Minibinder substitutions against a Ligilactobacillus iron-sulfur cluster biosynthesis family protein

The surface that the binder covers combines a helical patch of tyrosine, alanine and phenylalanine with neighbouring loops that offer another aromatic ring, acidic side chains and exposed backbone. It belongs to an iron-sulfur cluster biosynthesis family protein from an unclassified Ligilactobacillus. All structures and binding effects here are computed, not measured.

Target sequence: MKLTVTAAAEEKLAKYNTPGTLFVLDFEDGVGLSKQGSGTCSFDKEFTLVIADHQTDLSDYQKQLDATYGTWYYKGYSAAFMDSDMTLTVNPRYSNLELKGNRSGLLSADLRIKDVRGKQLTPAHIEE

Starting binder, 73 residues: PVPRFKKVRFRKEGGLHTLYLEAESGERFEVTAPSRDEAFEMLLEKLGVEELEDIREVLMQAFGLFEEARRRQ

Predicted structure:
């Protein structure tokens, strides 16, 4: 599972990429780090870029991307919604991050960033 | 042929993840593992699901039911 981070995307991420920073490609399934502290309960079939560190509980994110920039983790089951070769790039018109795959095309048109460093987060649970 | 599911539970207790699915037929699938990834792998094995499109279908149903259950709270 490869991730090419373009030079433009590196520039947008540089302010986050301090020593100890970990990037997380979080599939928005309602139970991940991207939903911590959110009022949103939706399953969106989208990804969020979570900025984490070694203090963050990453027990659900045990797979690592082969990335050209930074250290990246993801949830193994979310690979079903990813491509073997992905590119993180910047839309030149709107300056938003986009995630593209070699087979799927556009995986996320506006990849959002959520910085959770220094926060005490509890993973979401549902019991029904 | 992936069953149609009507109920899902995700639970984490004592570092273990329990994933429960109930088919419309009444058939029940329950797995417990040290991680959610492992729980889904075990579930897919129990279901005999190997094709990518079928894997996606199981995950889509599970998280769709999860979303529905959360909206009722």
């Amino acid at each position: 599972m490869k991730l090419t981070v373009t030079a433009a995307a590196e520039e947008k991420l540089a302010k986050y990429n301090t020593p100890g920073t970990l990037f997380v490609l979080d599939f928005e399934d309602g139970v991940g780090l991207s939903k911590q502290g959110s009022g949103t309960c939706s399953f969106d079939k989208e990804f969020t870029l979570v900025i984490a560190d070694h203090q963050t509980d990453l027990s659900d994110y045990q797979k690592q991307l082969d990335a050209t920039y930074g250290t990246w983790y993801y949830k193994g089951y979310s690979a079903a919604f990813m491509d073997s070769d992905m590119t993180l790039t910047v839309n030149p018109r709107y300056s938003n991050l986009e995630l593209k795959g070699n087979r799927s095309g556009l995986l996320s048109a506006d990849l959002r960033i959520k910085d959770v460093r220094g926060k005490q987060l509890t993973p979401a649970h549902i019991e029904e | 042929p992936v069953p149609r599911f009507k109920k899902v539970r995700f639970r984490k207790e004592g570092g273990l993840h329990t994933l429960y699915l109930e088919a419309e037929s009444g058939e029940r699938f329950e797995v417990t593992a040290p991680s959610r990834d492992e729980a889904f792998e075990m579930l897919l094995e129990k279901l005999g699901v190997e094709e990518l499109e079928d894997i996606r279908e199981v995950l889509m149903q599970a998280f769709g039911l999860f979303e529905e259950a959360r909206r009722r709270q």

Binder helix 2 lies across target F43, Y77, A80 and F81. Helix 1 meets target D60, G76 and Y77, and strand 1 runs beside the target's C-terminal tail. Each variant is made from the current lead, the best design so far, which is initially the starting binder.

Variant 1. Binding after L59M, in helix 2, is predicted to be far worse than that of the starting design. Binder L59 rests against target Y77 and F81, whereas with the longer, more flexible methionine the binder cannot be placed reliably on the target. There are thus no new contacts to explain the loss, and the starting design remains the current lead.

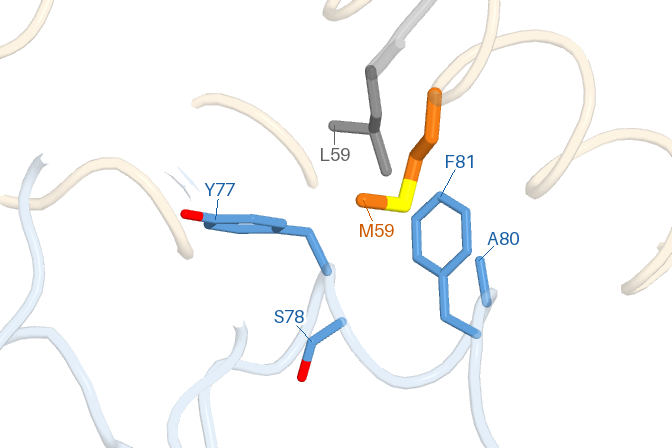
Binder L59M beside target Y77, A80 and F81, with the old side chain in gray, the new one in orange and target residues in blue. Dashes in these pictures mark polar contacts in a single prediction; the description keeps to bonds found in a majority of the models.

Variant 2. F40W, in helix 1, produces tighter predicted binding. Both the old and new rings lean on target Y77, and the larger indole may cover it more fully. Elsewhere, binder F63 gains target F27 and F81, binder F10 trades target V31 for H125, and binder F66 loses target V31, so some of the benefit may be indirect. W40 is carried forward.

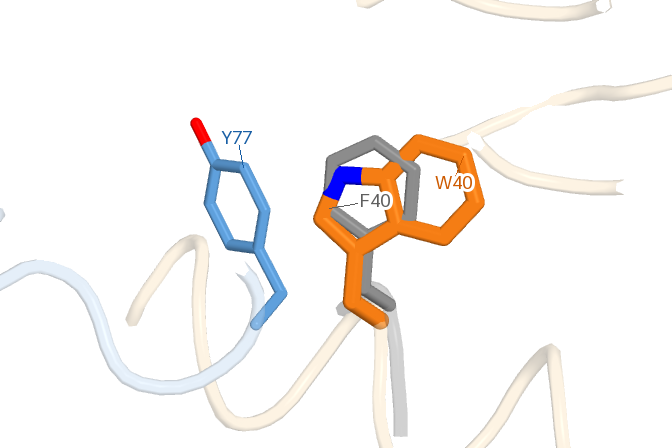
Binder F40W beside target Y77.

Variant 3. Once E67D is made in helix 2, the binder is expected to grip the target more loosely than the current lead does. The glutamate reaches target S42 and F43, but aspartate keeps only F43, and binder R70 loses target G30. A side chain one methylene shorter probably spans the gap to this loop less well. E67 stays.

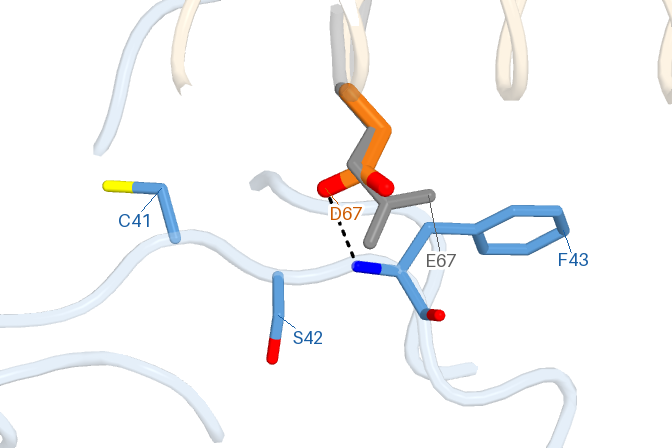
Binder E67D with target C41, S42 and F43.

Variant 4. Binding after D37N, in helix 1, is computed to be far worse than that of the current lead. Binder D37 hydrogen bonds to the backbone of target G76 and Y77; the asparagine variant yields no trustworthy complex. Asparagine is similar in size but neutral, which suggests that this backbone site favors a charged hydrogen bond acceptor. D37 is retained.

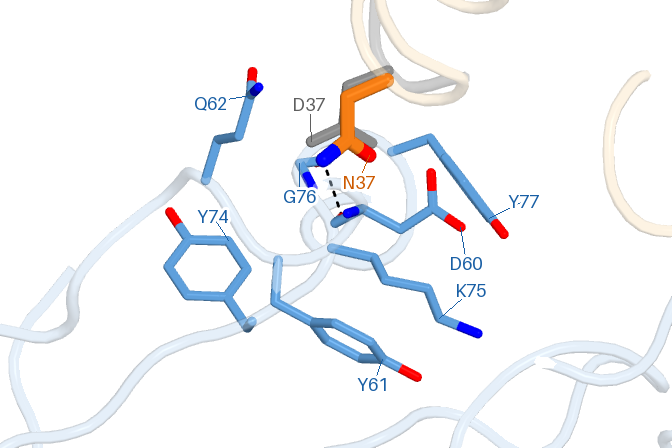
Binder D37N near target K75, G76 and Y77.

Variant 5. M60F, in helix 2, produces much weaker modelled binding. Methionine and phenylalanine both touch target F43, K45 and F81, so the contacts alone do not explain the drop. A flexible chain may fit between the target's aromatic residues more comfortably than a rigid ring. M60 stays.

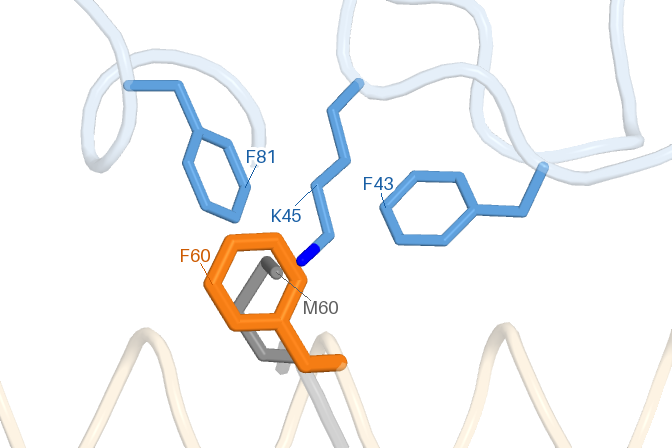
Binder M60F among target F43, K45 and F81.

Variant 6. With R36A in helix 1, the binder is predicted to hold the target far more loosely. In the current lead, R36 lies against target Y77 and hydrogen bonds to it. Alanine still touches the tyrosine but loses the bond and most of the side chain's bulk, both plausible costs. A new contact between binder K12 and target H125 does not compensate, and R36 is kept.

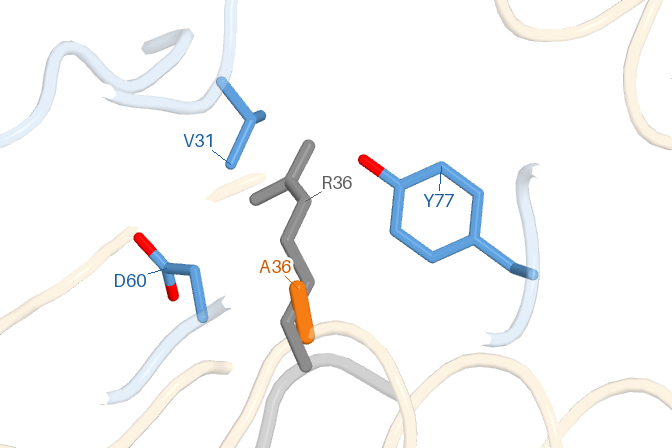
Binder R36A with target V31, D60 and Y77.

Variant 7. Predicted binding after D37F is far worse than that of the current lead. No dependable binding arrangement emerges for this helix 1 variant. A phenyl ring cannot reproduce the aspartate's hydrogen bonds to the backbone of target G76 and Y77, and it may also crowd that polar site. The substitution is dropped.

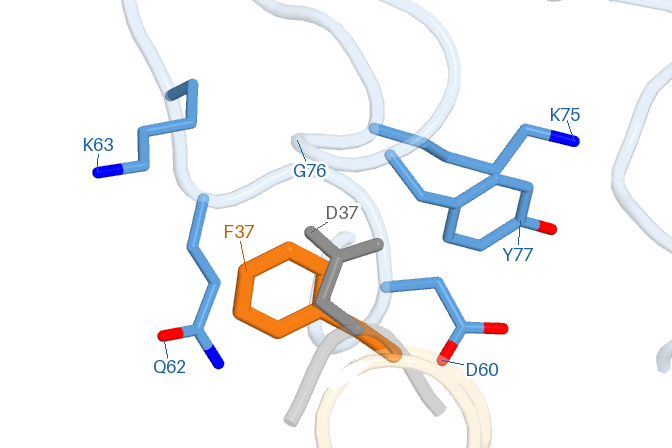
Binder D37F near target Q62, G76 and Y77.

Variant 8. D37H produces much weaker computed binding. Again the binder's position on the target is unresolved. Histidine can form hydrogen bonds, but it is larger than aspartate and carries no negative charge. Together with asparagine and phenylalanine, it suggests that the backbone of target G76 and Y77 needs the carboxylate itself. The current lead is unchanged.

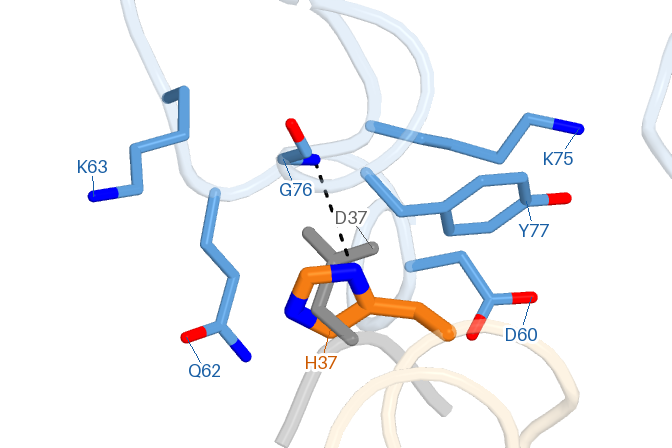
Binder D37H near target K63, G76 and Y77.

Variant 9. Once Q73Y is made at its C-terminus, the binder is expected to grip more loosely than the current lead. The glutamine only grazes target E127, and tyrosine finds no lasting partner. Binder F10 also loses target H125, and binder R70 loses target G30, so the ring may unsettle other contacts while adding none of its own. Q73 stays.

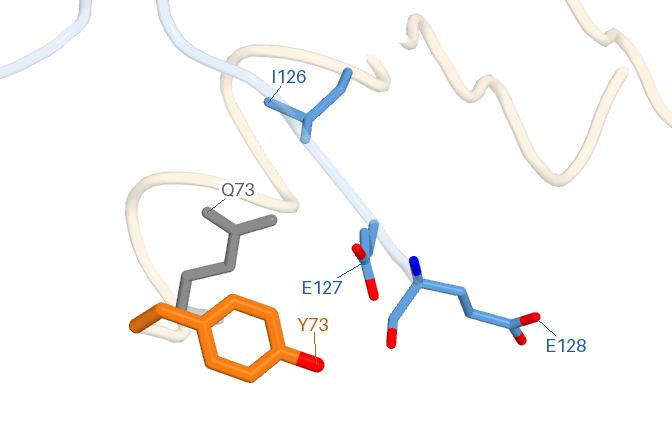
Binder Q73Y with target I126, E127 and E128.

Variant 10. Binding after R70F, in helix 2, is modelled as far worse than that of the current lead. The arginine meets target G30, C41 and I126 and hydrogen bonds to the C41 backbone. Phenylalanine keeps its hold on C41 and I126 but loses G30 and the bond, while binder F10 loses target H125. These loops seem to favor a long hydrogen bond donor, and R70 is retained.

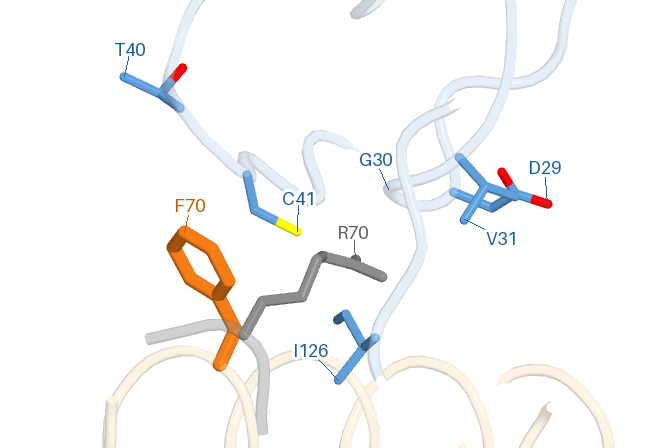
Binder R70F among target G30, C41 and I126.

Variant 11. F63L, in helix 2, produces much weaker predicted binding. Binder F63 sits among target F27, D29, F43, Y77 and F81. Leucine still reaches F27, D29 and F43 but falls short of Y77 and F81. The full ring is probably needed to bridge this aromatic cluster, which a smaller hydrophobic group leaves partly unfilled. F63 stays.

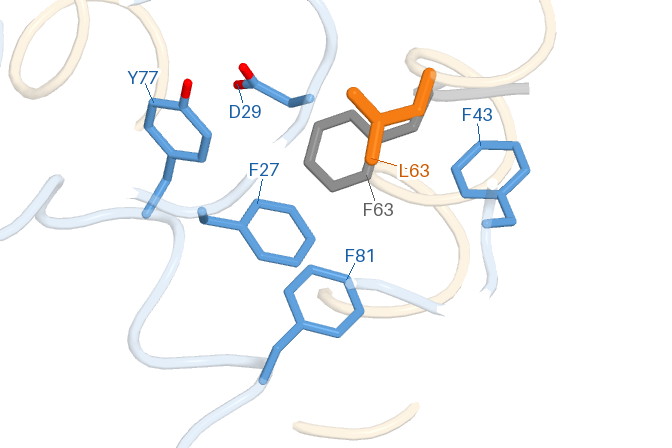
Binder F63L among target F27, D29, F43, Y77 and F81.

Variant 12. With R36V, the binder is predicted to hold the target more loosely than the current lead does. Like alanine at this helix 1 position, valine touches target Y77 without the arginine's hydrogen bond. The penalty is milder than for alanine, perhaps because the branched side chain preserves more nonpolar surface. R36 is kept.

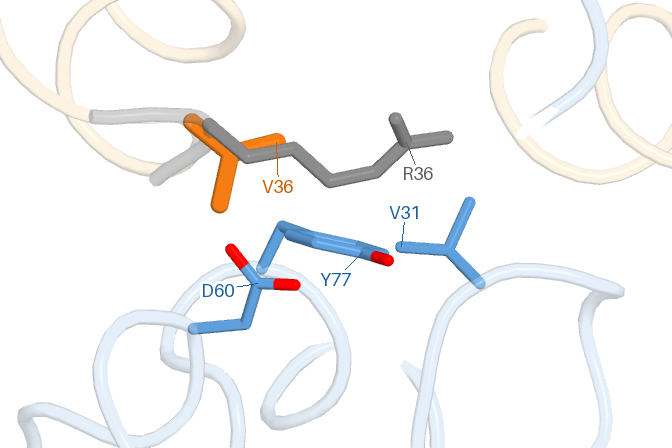
Binder R36V with target V31, D60 and Y77.

Variant 13. Computed binding after I55S, in helix 2, is far worse than that of the current lead. Either residue only brushes target A80, but contacts change elsewhere. Binder S35 and D37 gain hydrogen bonds to target Q62, and the binder R36 backbone gains one to target D60. Meanwhile binder R36, D37 and R56 lose close contact with target Y77, G76 and A80, respectively. Isoleucine may brace the binder's own helices, and it stays.

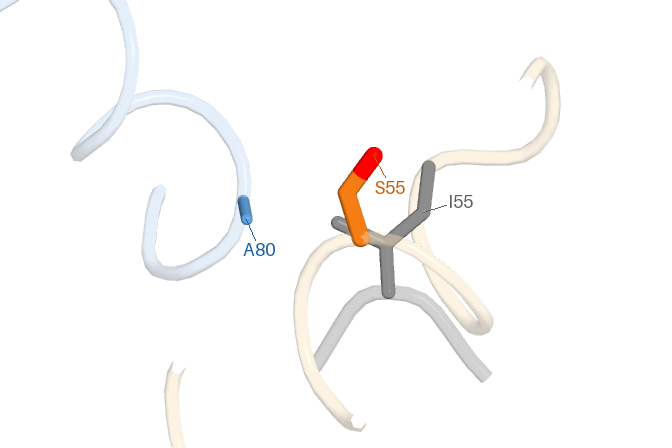
Binder I55S beside target A80.

Variant 14. L59M, now made alongside W40, produces tighter predicted binding. Methionine lies against target Y77 and F81 just as leucine does, while binder F66 gains target G30 and V31 and binder F10 loses target H125. The same substitution fares far worse in variant 1, which differs only at binder position 40. Its value therefore depends on the tryptophan, perhaps because both side chains fit together around target Y77. M59 joins W40 in the current lead.

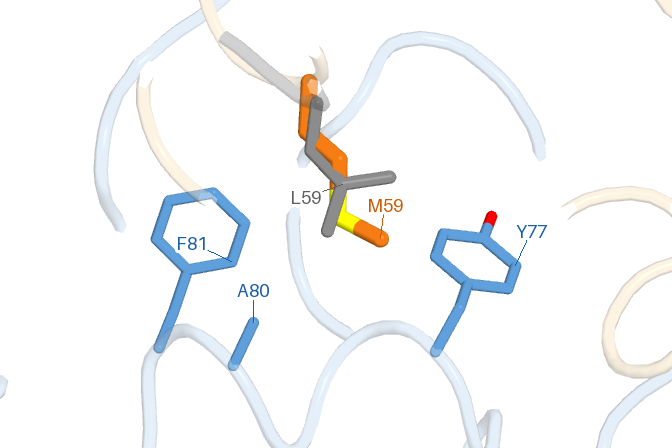
Binder L59M with target Y77, A80 and F81.

Variant 15. Once I55W is made, the binder is expected to grip far more loosely than the current lead. Where isoleucine skims target A80, tryptophan presses on Y77 and A80, and the binder shifts. Binder R36 swaps its salt bridge from target D60 to D29 and hydrogen bonds to target Y77, and binder E41 pairs with target K63. However, binder F63 loses target Y77 and binder F66 loses target G30. As with serine, new polar bonds apparently cannot offset a disturbed fit. I55 is retained.

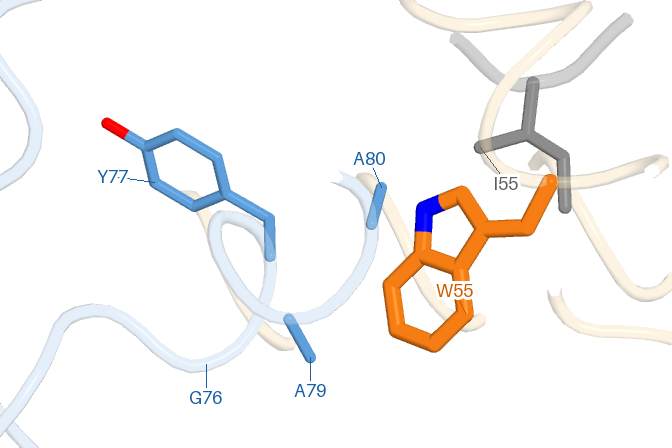
Binder I55W near target G76, Y77, A79 and A80.

Variant 16. Binding after F63Y is predicted to be worse than that of the current lead. The tyrosine hydrogen bonds to target D29, keeps F43 and reaches I126, but leaves F27, Y77 and F81. The binder shifts, with its F10, K12 and F66 gaining contacts on the target's tail. Binder R36 loses its salt bridge to target D60, and binder F66 loses target G30 and V31. Satisfying the hydroxyl seems to draw the ring out of the aromatic cluster, so F63 stays.

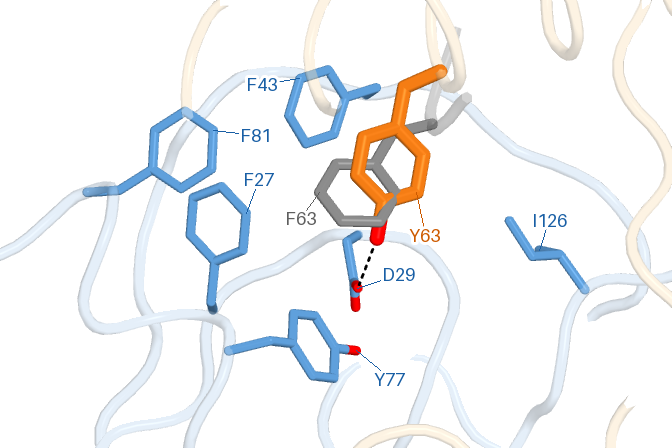
Binder F63Y among target F27, D29, F43, Y77, F81 and I126.

Variant 17. F10R, in strand 1, produces tighter modelled binding. In the current lead, F10 offers only a backbone hydrogen bond to the backbone of target I126. Arginine forms a salt bridge with target D29, hydrogen bonds to its backbone and lies along target G30 and V31, while the backbone pairing moves to target E127. Binder K12 gains target I126 and binder R70 gains target C41 and H125, though binder F66 loses target G30, V31 and I126. Matching the acidic loop with a positive charge is the likely benefit, and R10 is carried forward.

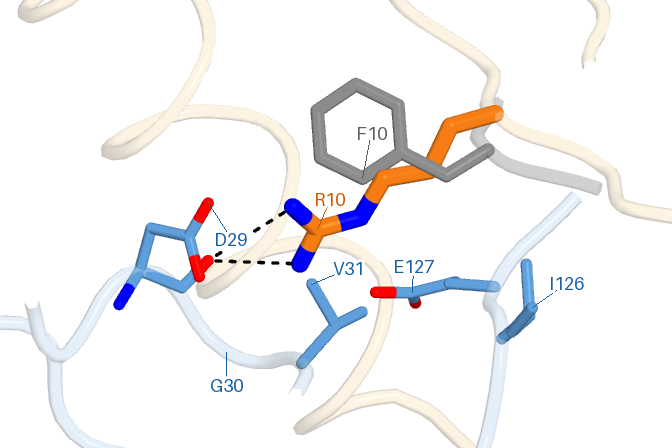
Binder F10R with target D29, G30, V31, I126 and E127.

The best design overall is variant 17, which combines F10R, F40W and L59M and is predicted to bind far better than the starting binder, with a confidently modelled interface.

Final binder: PVPRFKKVRRRKEGGLHTLYLEAESGERFEVTAPSRDEAWEMLLEKLGVEELEDIREVMMQAFGLFEEARRRQ

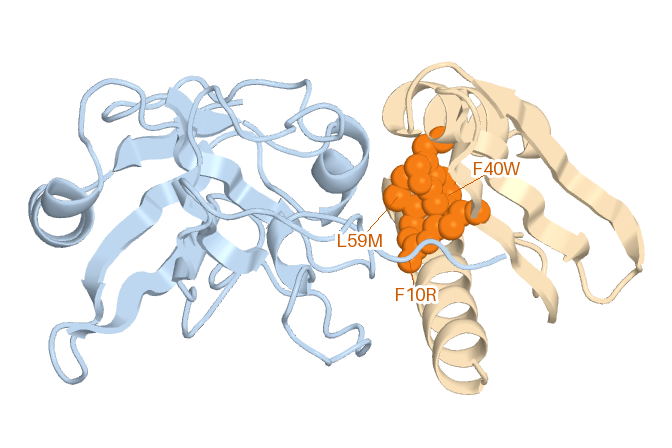
The whole final complex, with the target in pale blue, the binder in pale orange and the substituted binder side chains R10, W40 and M59 as orange spheres.

Against this target, the predictions favor a closely fitted hydrophobic centre. Binder position 63 needs phenylalanine to span target F27, F43, Y77 and F81, and position 60 suits a flexible methionine. Tryptophan is preferred at binder position 40, against target Y77, and methionine at 59 helps only with that tryptophan present. Binder I55 is best left in place despite its marginal contact with the target.

Around that centre, the predictions favor charged side chains that reach the target's backbone and acidic loops. These are binder D37 for the backbone of target G76 and Y77, binder E67 for target S42 and F43, binder R10 for target D29, binder R36 for target D60 and Y77, and binder R70 for target G30 and C41. They argue against neutralizing binder D37, shortening R36 or E67, placing aromatic rings at binder positions 55, 60, 70 or 73, and accepting new hydrogen bonds at the expense of contact with the target's aromatic cluster.